# Nanobody design against a CHP02436-containing protein

The target is a bacterial CHP02436-containing protein, or possibly one domain of it. Its site is mostly helical, with adjoining loops, and the binder is a 116-residue nanobody.

Target sequence: MNEQEFKDRTKKLALRVIRLVGKLPNNYIAEVIGKQLLRSATSVGANYRAACRGKSTADLIAKLGIVLEEADECLYWMEILIEAELVAAEKLKSLMSETNEIVAMIVASIKTLRTKTKPQPKI

Starting nanobody: EVQLVESGGGLVQPGRSLTLSCAASGFEISSNQIGWYRQAPGKQRELVAAILLFKTVYADSVKGRFTISRDNAKNSIYLQMNSLRPEDTALYYCAAIDYRTNKIYWGQGTQVTVSS

Structure prediction before any mutation:
């Protein structure tokens, strides 16, 4: 996977959320939650593009932290949609799985940049 | 079953170049985070260079002198080290993170010694 492929994955996430939000029930609660989900999902890719332009390790960590927050927030709003019975869990399974993969990759990137692990014993 | 095997370390004079290799088995480097760390005597392990989400990062102390690269066909990464200095002397480790489990895999390390 390369930088452009991850930009494409995060954009595709946003587009899938756009289609999901467009199919939400027509009521005020779904509208409010849908707007929050839409904002967070579109921000994932936008902030990732900004992280790609970062010049220092500290700047990159900070910007990836923002991407992580937005991606985790997407998961939260999707959980709310399920628990409020506005969307069936099976309809969000694939989208939540992809979002969870994106979260995991960002966490691993921050861990690589930030963590100095102690030497492990060698035999 | 994940293994990382470093090679290419040695004793070199200041100003010379050296290439480290890390061959991976048991996972695909093309879809994971992988990089080089080093530990000098009496110091903490530090990041040297890494391929993250296919964005390459370098420690400030090696920027412009070291280049990380990847060969997906050989499932291997390389560290080209140019203009070596005595302070680059360290045990160099290849490390990878399985982002699904958040588990870190370490190689055994290869010694680089820069001395006149």
């Amino acid at each position: 996977m390369n930088e452009q492929e991850f930009k494409d994955r995060t954009k595709k996430l946003a587009l899938r959320v756009i289609r999901l939000v467009g199919k939400l029930p027509n009521n005020y609660i779904a509208e409010v939650i849908g707007k929050q989900l839409l904002r967070s999902a579109t921000s994932v890719g936008a902030n990732y593009r900004a992280a790609c332009r970062g010049k220092s390790t500290a700047d990159l960590i900070a910007k990836l932290g923002i991407v992580l927050e937005e991606a985790d927030e997407c998961l939260y709003w999707m959980e709310i949609l399920i628990e409020a019975e506005l969307v069936a869990a099976e309809k969000l399974k694939s989208l939540m799985s992809e979002t969870n993969e994106i979260v995991a990759m960002i966490v691993a990137s921050i861990k690589t940049l930030r963590t100095k692990t102690k030497p492990q014993p060698k035999i | 079953e994940v293994q990382l095997v470093e090679s290419g370390g040695g004793l070199v004079q200041p100003g010379r170049s050296l290439t480290l290799s890390c061959a991976a088995s048991g996972f695909e480097i093309s879809s994971n985070q992988i990089g080089w760390y080093r530990q000098a005597p009496g110091k903490q392990r530090e990041l040297v260079a890494a391929i993250l989400l296919f964005k390459t990062v370098y420690a400030d102390s090696v920027k412009g002198r070291f280049t990380i690269s990847r060969d997906n066909a050989k499932n291997s990464i390389y560290l080209q080290m140019n203009s070596l200095r005595p302070e680059d002397t360290a045990l160099y480790y290849c490390a990878a993170i399985d982002y699904r489990t958040n588990k870190i895999y370490w190689g055994q390390g290869t010694q680089v010694t820069v001395s006149s």

All structures and changes in binding described here are predicted, not measured. Numbering runs sequentially along each chain, without an antibody scheme. Each round makes swaps in the working design, the best nanobody so far.

Round 1. Binder F54, in CDR2, only grazes target M1, N2 and E3. Is F54H predicted to strengthen or weaken binding? Result: Neither; predicted binding stays about the same, and F54 is retained. Histidine rests against target M1, N2 and F6 and forms a backbone hydrogen bond with E3. Binder L53 gains contacts while V57 loses one, so the changes may offset each other.

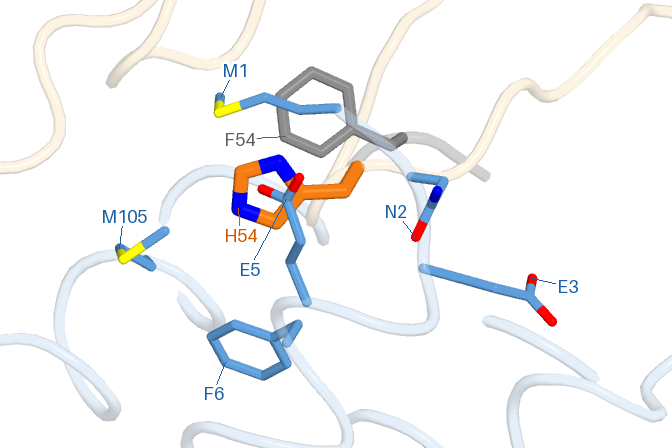
F54H, with the old side chain gray, the new one orange and target residues including M1, N2, E3 and F6 blue. Throughout, dashed lines are the polar contacts of just the one model drawn; only those that persist from model to model count as bonds in the text.

Round 2. Binder S30 and F54 brush the target's N-terminus, while L52 lies against target S109, T112 and L113. For predicted binding, is S30Y with L52Y and F54H an improvement or a regression? Result: A large regression, and the swaps are dropped. The variant cannot be placed reliably on the target, so no contacts explain the loss.

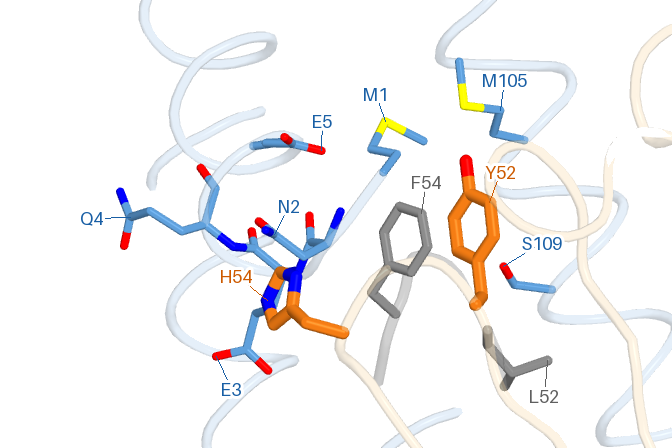
F54H and L52Y overlaid on the earlier design's pose, near target M1, E3, M105 and S109.

Round 3. Binder Y58 skims target T57, R100 forms a salt bridge with target E101, and I104 touches target K111. Would you expect Y58F, R100Y and I104L to loosen the binder's hold? Result: Yes, the predicted hold loosens greatly, and the working design stands. No dependable complex emerges. Removing the salt bridge may contribute, but that swap is not tested alone.

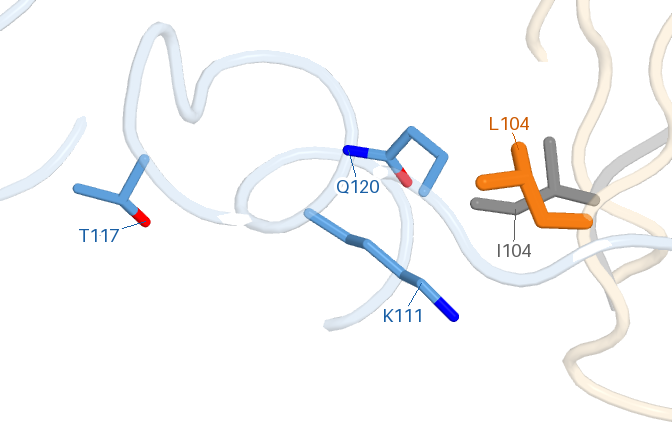
I104L beside target K111, T117 and Q120.

Round 4. Binder F54 lightly touches the target's N-terminus, and N102 in CDR3 meets target K111, bonding to it through the binder backbone. Is the F54L and N102Y variant predicted to bind more tightly? Result: No; predicted binding is far weaker, and neither swap is kept. Its position on the target is uncertain, leaving the cause open.

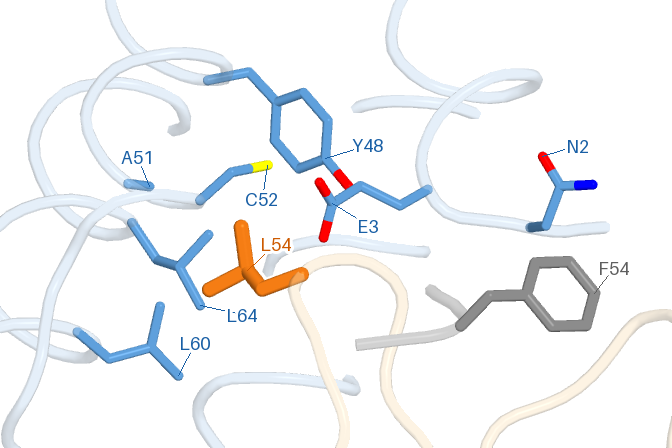
F54L overlaid on the earlier design's pose, near target E3, Y48, L60 and L64.

Round 5. Binder L53 contacts target M105, while K55 touches target L60 and hydrogen-bonds to the backbone of target C52. What is the predicted binding consequence of L53P with K55M? Result: Improvement. Both enter the working design. P53 keeps the M105 contact, M55 nestles against target Y48, C52 and L60, and binder F54 now reaches target Y48 and I106. Methionine may suit this largely nonpolar patch better than lysine, and proline may steady the loop, but their effects cannot be separated.

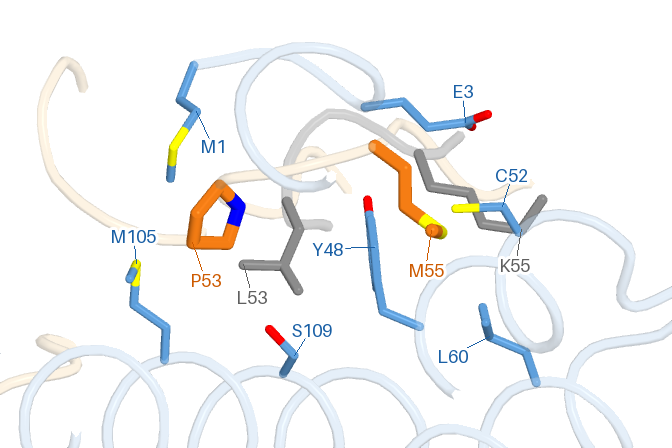
K55M and L53P among target Y48, C52, L60 and M105.

Round 6. Binder Q33, in CDR1, touches target A108 and S109 and hydrogen-bonds to S109 and the M105 backbone. Is Q33T predicted to strengthen or weaken binding? Result: Predicted to strengthen it greatly, so T33 is carried forward. Threonine sits against target A108 and T112 and hydrogen-bonds to T112. A shorter side chain probably fits more easily against this helix.

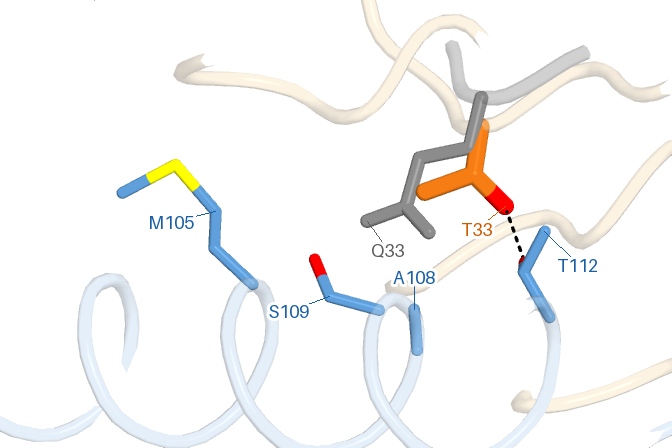
Q33T facing target M105, A108, S109 and T112.

Round 7. Binder T33 hydrogen-bonds to target T112, L52 covers target S109, T112 and L113, and I104 now touches target T115. Are T33I, L52Y and I104L together a predicted improvement or regression? Result: A large regression, and all are discarded. Y52 gains a hydrogen bond to target T112, but I33 loses one, and binder F54 parts from target E3 and F6. Added bulk at 33 and 52 may shift the binder out of place.

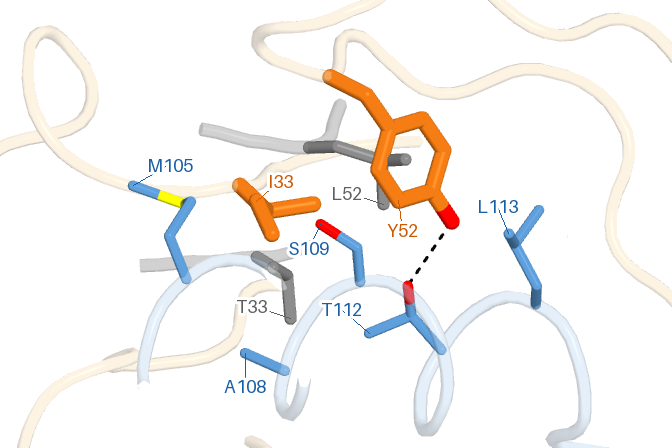
L52Y and T33I beside target A108, S109, T112 and L113.

Round 8. Binder F54 now sits among target F6, Y48, L64, I106 and S109, with a backbone bond to E3. The backbone of binder N102 bonds to target K111. Would you expect F54T with N102W to loosen the hold? Result: Yes, the modelled hold loosens sharply, and the pair is set aside. No reliable placement is found. Threonine may underfill the hydrophobic pocket, though tryptophan could also be responsible.

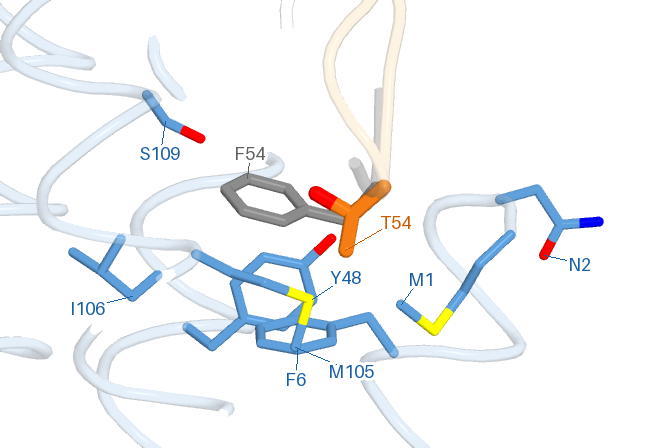
F54T overlaid on the earlier design's pose, near target F6, Y48, I106 and S109.

Round 9. Binder L52 lies along target S109, T112 and L113, P53 touches target M105, and F54 occupies the pocket by target F6. Do L52Y, P53W and F54Y give tighter predicted binding? Result: No; it is far weaker, and the working design is unchanged. The bound arrangement is unresolved, but three enlarged side chains in a row could crowd CDR2.

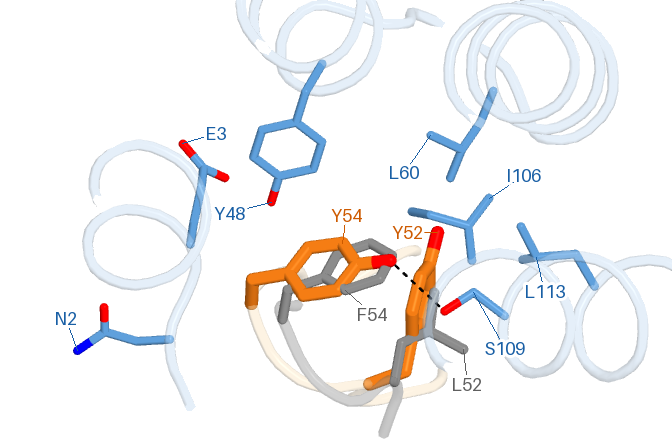
F54Y and L52Y near target Y48, I106, S109 and L113.

Round 10. Binder Y99, in CDR3, leans on target A104 and M105. What effect does Y99F have on predicted binding? Result: Negligible. Y99 stays. Phenylalanine contacts target A108 instead, suggesting that the tyrosine hydroxyl adds little here.

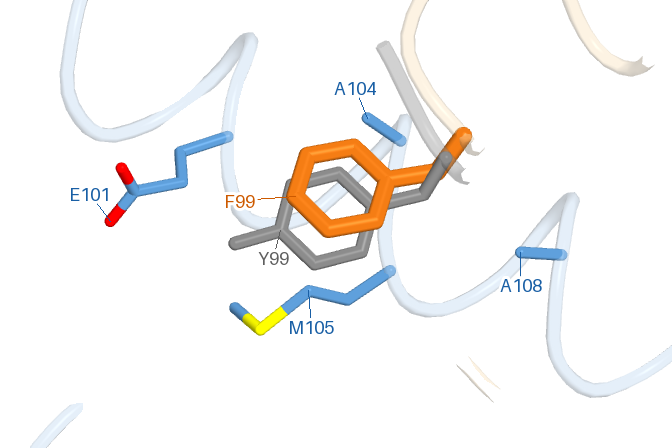
Y99F beside target E101, A104, M105 and A108.

Round 11. Binder L52 rests on target S109, T112 and L113. Is L52Y alone predicted to strengthen or weaken binding? Result: Predicted to weaken it severely, so leucine remains. There is no trustworthy complex to inspect, but the ring is plausibly too large for the space against the helix. This swap could be enough to account for rounds 2, 7 and 9, although their other swaps may also hurt.

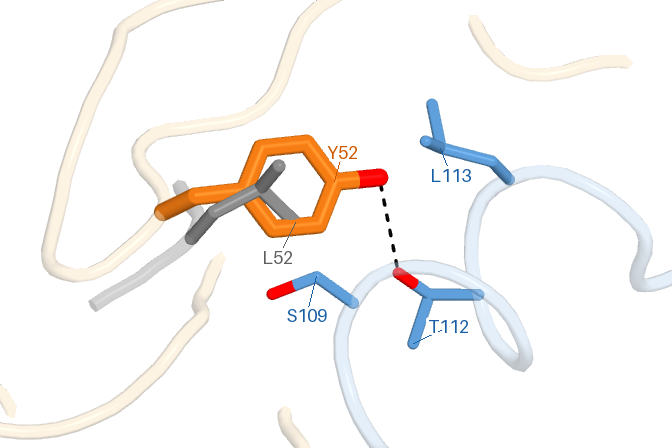
L52Y facing target S109, T112 and L113.

Round 12. Binder P53 touches target M105. For predicted binding, is P53Y an improvement or a regression? Result: Neither; it performs on par, and proline stays. Tyrosine still meets M105, with contacts both gained and lost elsewhere. This position seems to have room for a large side chain, and proline's rigidity appears dispensable.

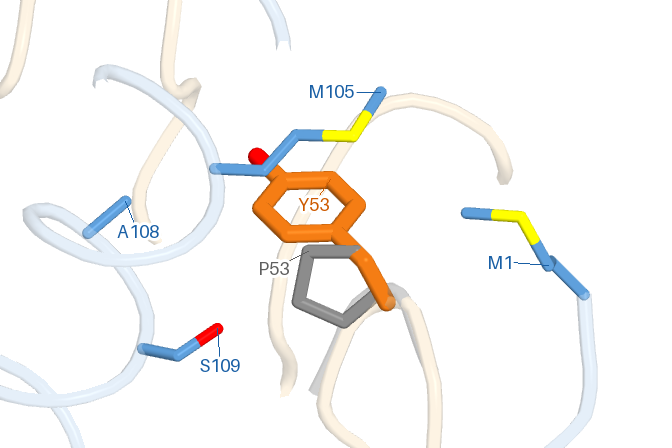
P53Y near target M1, M105, A108 and S109.

Round 13. Binder L52 meets the helix around target T112, F54 fills the pocket by target F6, and M55 touches target E3, Y48 and L60. Would you expect L52H, F54H and M55L to loosen the hold? Result: Yes, the computed hold is far looser, and none is adopted. The variant has no well-defined placement. Polar histidines may suit these contacts poorly; the neutral F54H of round 1 comes before residue 54 settles into the pocket.

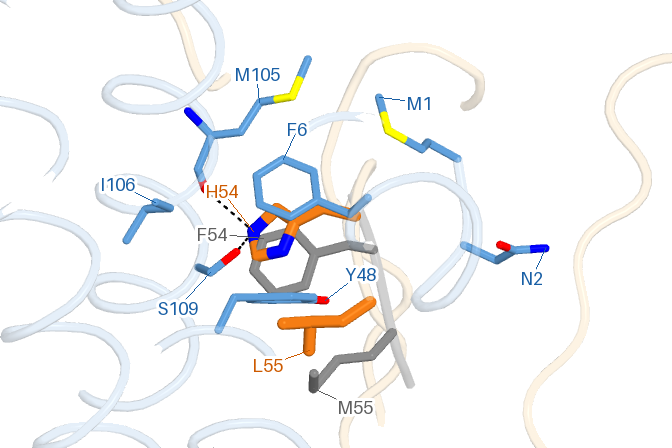
F54H and M55L near target F6, Y48, M105 and I106.

Round 14. Binder F54 occupies its pocket, V57 touches target L113, and I97 contacts target A108, K111 and T112. Is the F54Q, V57W and I97T variant predicted to bind more tightly? Result: No; predicted binding is much weaker, and the swaps are dropped. Q54 keeps target Y48 but turns toward D8, R9 and T10, and W57 meets target L60. T97 hydrogen-bonds to target T112 while binder T33 stops doing so. The new polar contacts probably fail to repay the lost pocket packing.

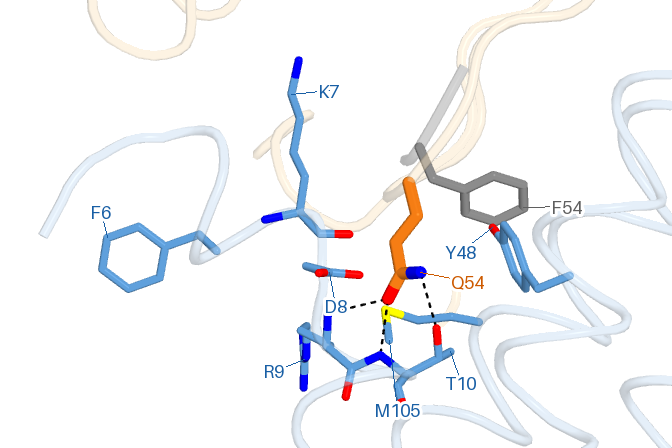
F54Q among target F6, D8, R9, T10 and Y48.

Round 15. Binder T33 and I97 both touch target A108 and T112, and I97 also reaches target K111. How do T33V and I97V change predicted binding? Result: Negligibly. The working design stands. V33 lies against target A108, S109 and T112 without the hydrogen bond, and V97 keeps only A108. Since valine resembles threonine in shape, compactness at 33 may matter more than the hydroxyl.

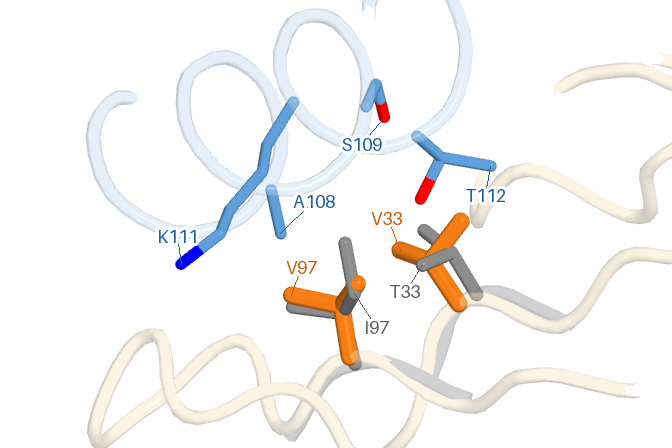
T33V and I97V facing target A108, S109, K111 and T112.

Round 16. In CDR3, I97 contacts target A108, K111 and T112, the N102 backbone bonds to target K111, and I104 touches target T115. Are I97V, N102V and I104R a predicted improvement or regression? Result: An improvement, and all three join the working design. V97 retains its partners, V102 adds target V107, and R104 hydrogen-bonds to the backbone of target K111 and R114. Arginine may suit exposed carbonyls at the helix end, though no swap can be credited alone.

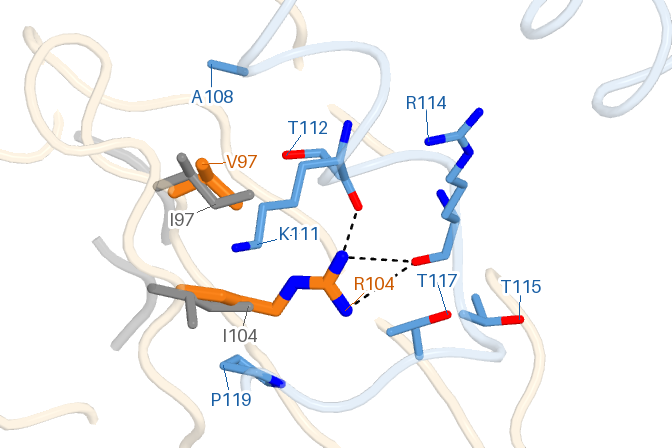
I97V and I104R near target A108, K111, T112 and R114.

Round 17. Binder F54 is surrounded by target F6, Y48, L64, M105, I106 and S109, and V102 touches target V107. Would you expect F54Y with V102I to loosen the hold? Result: Yes, the predicted hold loosens greatly, and both are rejected. Y54 loses target L64 and S109, while I102 adds target A108. The pocket may accommodate a hydroxyl poorly, although V102I could share the blame.

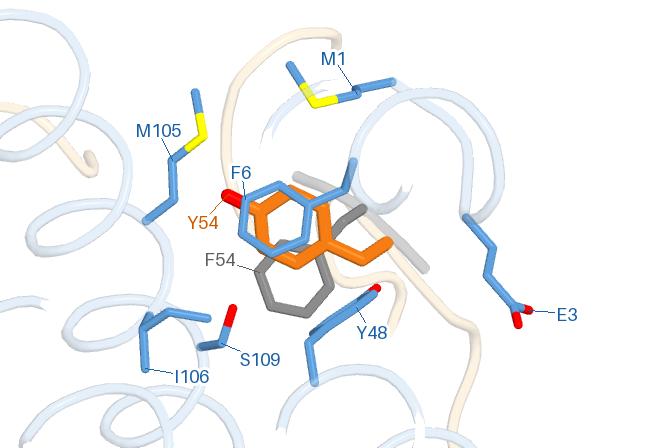
F54Y among target F6, Y48, M105, I106 and S109.

Round 18. Binder Y99 now touches target A108, and V102 meets target V107 and bonds to K111. Do Y99F and V102G give tighter predicted binding? Result: No, it is essentially unchanged, and neither is kept. F99 still touches A108, and glycine gives up V107 but preserves the backbone bond. The side chain at 102 therefore seems to contribute little.

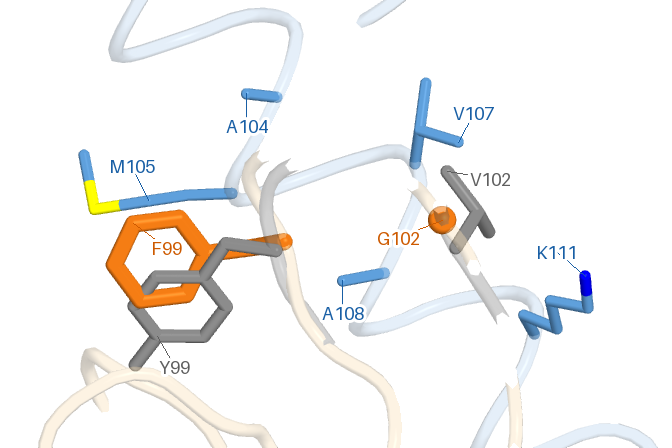
Y99F and V102G beside target V107, A108 and K111.

Round 19. Binder T33 contacts target A108 and T112, L52 contacts target S109, T112 and L113, and P53 contacts target M105. What is the predicted binding consequence of T33I, L52I and P53G? Result: Decline. It is a large one, and the swaps are discarded. With no credible complex the cause is unclear, though a poorer fit against the helix or a floppier loop could contribute.

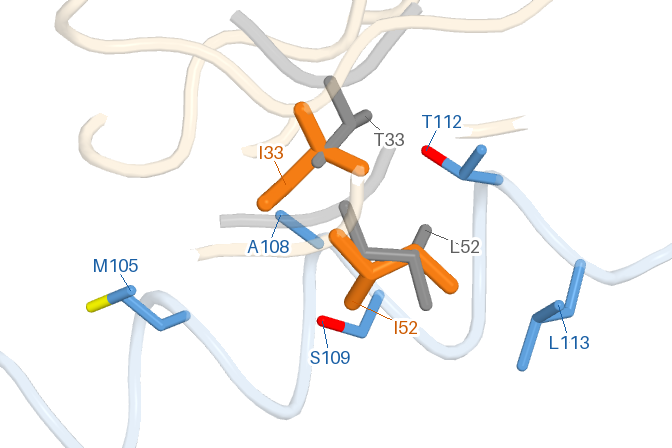
T33I and L52I facing target A108, S109, T112 and L113.

The best design is that of round 16. It carries Q33T, L53P, K55M, I97V, N102V and I104R and is predicted to bind far better than the starting nanobody, with a confidently modelled interface.

Final nanobody: EVQLVESGGGLVQPGRSLTLSCAASGFEISSNTIGWYRQAPGKQRELVAAILPFMTVYADSVKGRFTISRDNAKNSIYLQMNSLRPEDTALYYCAAVDYRTVKRYWGQGTQVTVSS

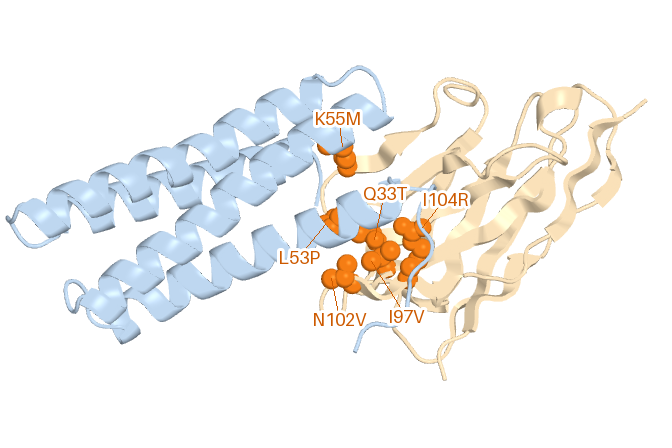
The final complex, with the target pale blue, the binder pale orange and side chains that differ from the start as orange spheres.

The predictions favor a close fit along the target helix from M105 to L113. On the binder, that means a compact residue such as threonine at 33, leucine at 52, and valine or isoleucine at 97. They also favor phenylalanine at 54 for the pocket around target F6, Y48 and I106, methionine at 55 beside target Y48 and L60, and arginine at 104 for the backbone at the helix end, although these preferences rest on combined swaps. Binder framework residues Y37, R45 and L47 add contacts around that same end.

Binder positions 53, 99 and 102 appear to tolerate some variation. The clearest swap to avoid is L52Y. The predictions also disfavor combinations that otherwise replace L52, put isoleucine at 33, or alter F54 once it fills its pocket.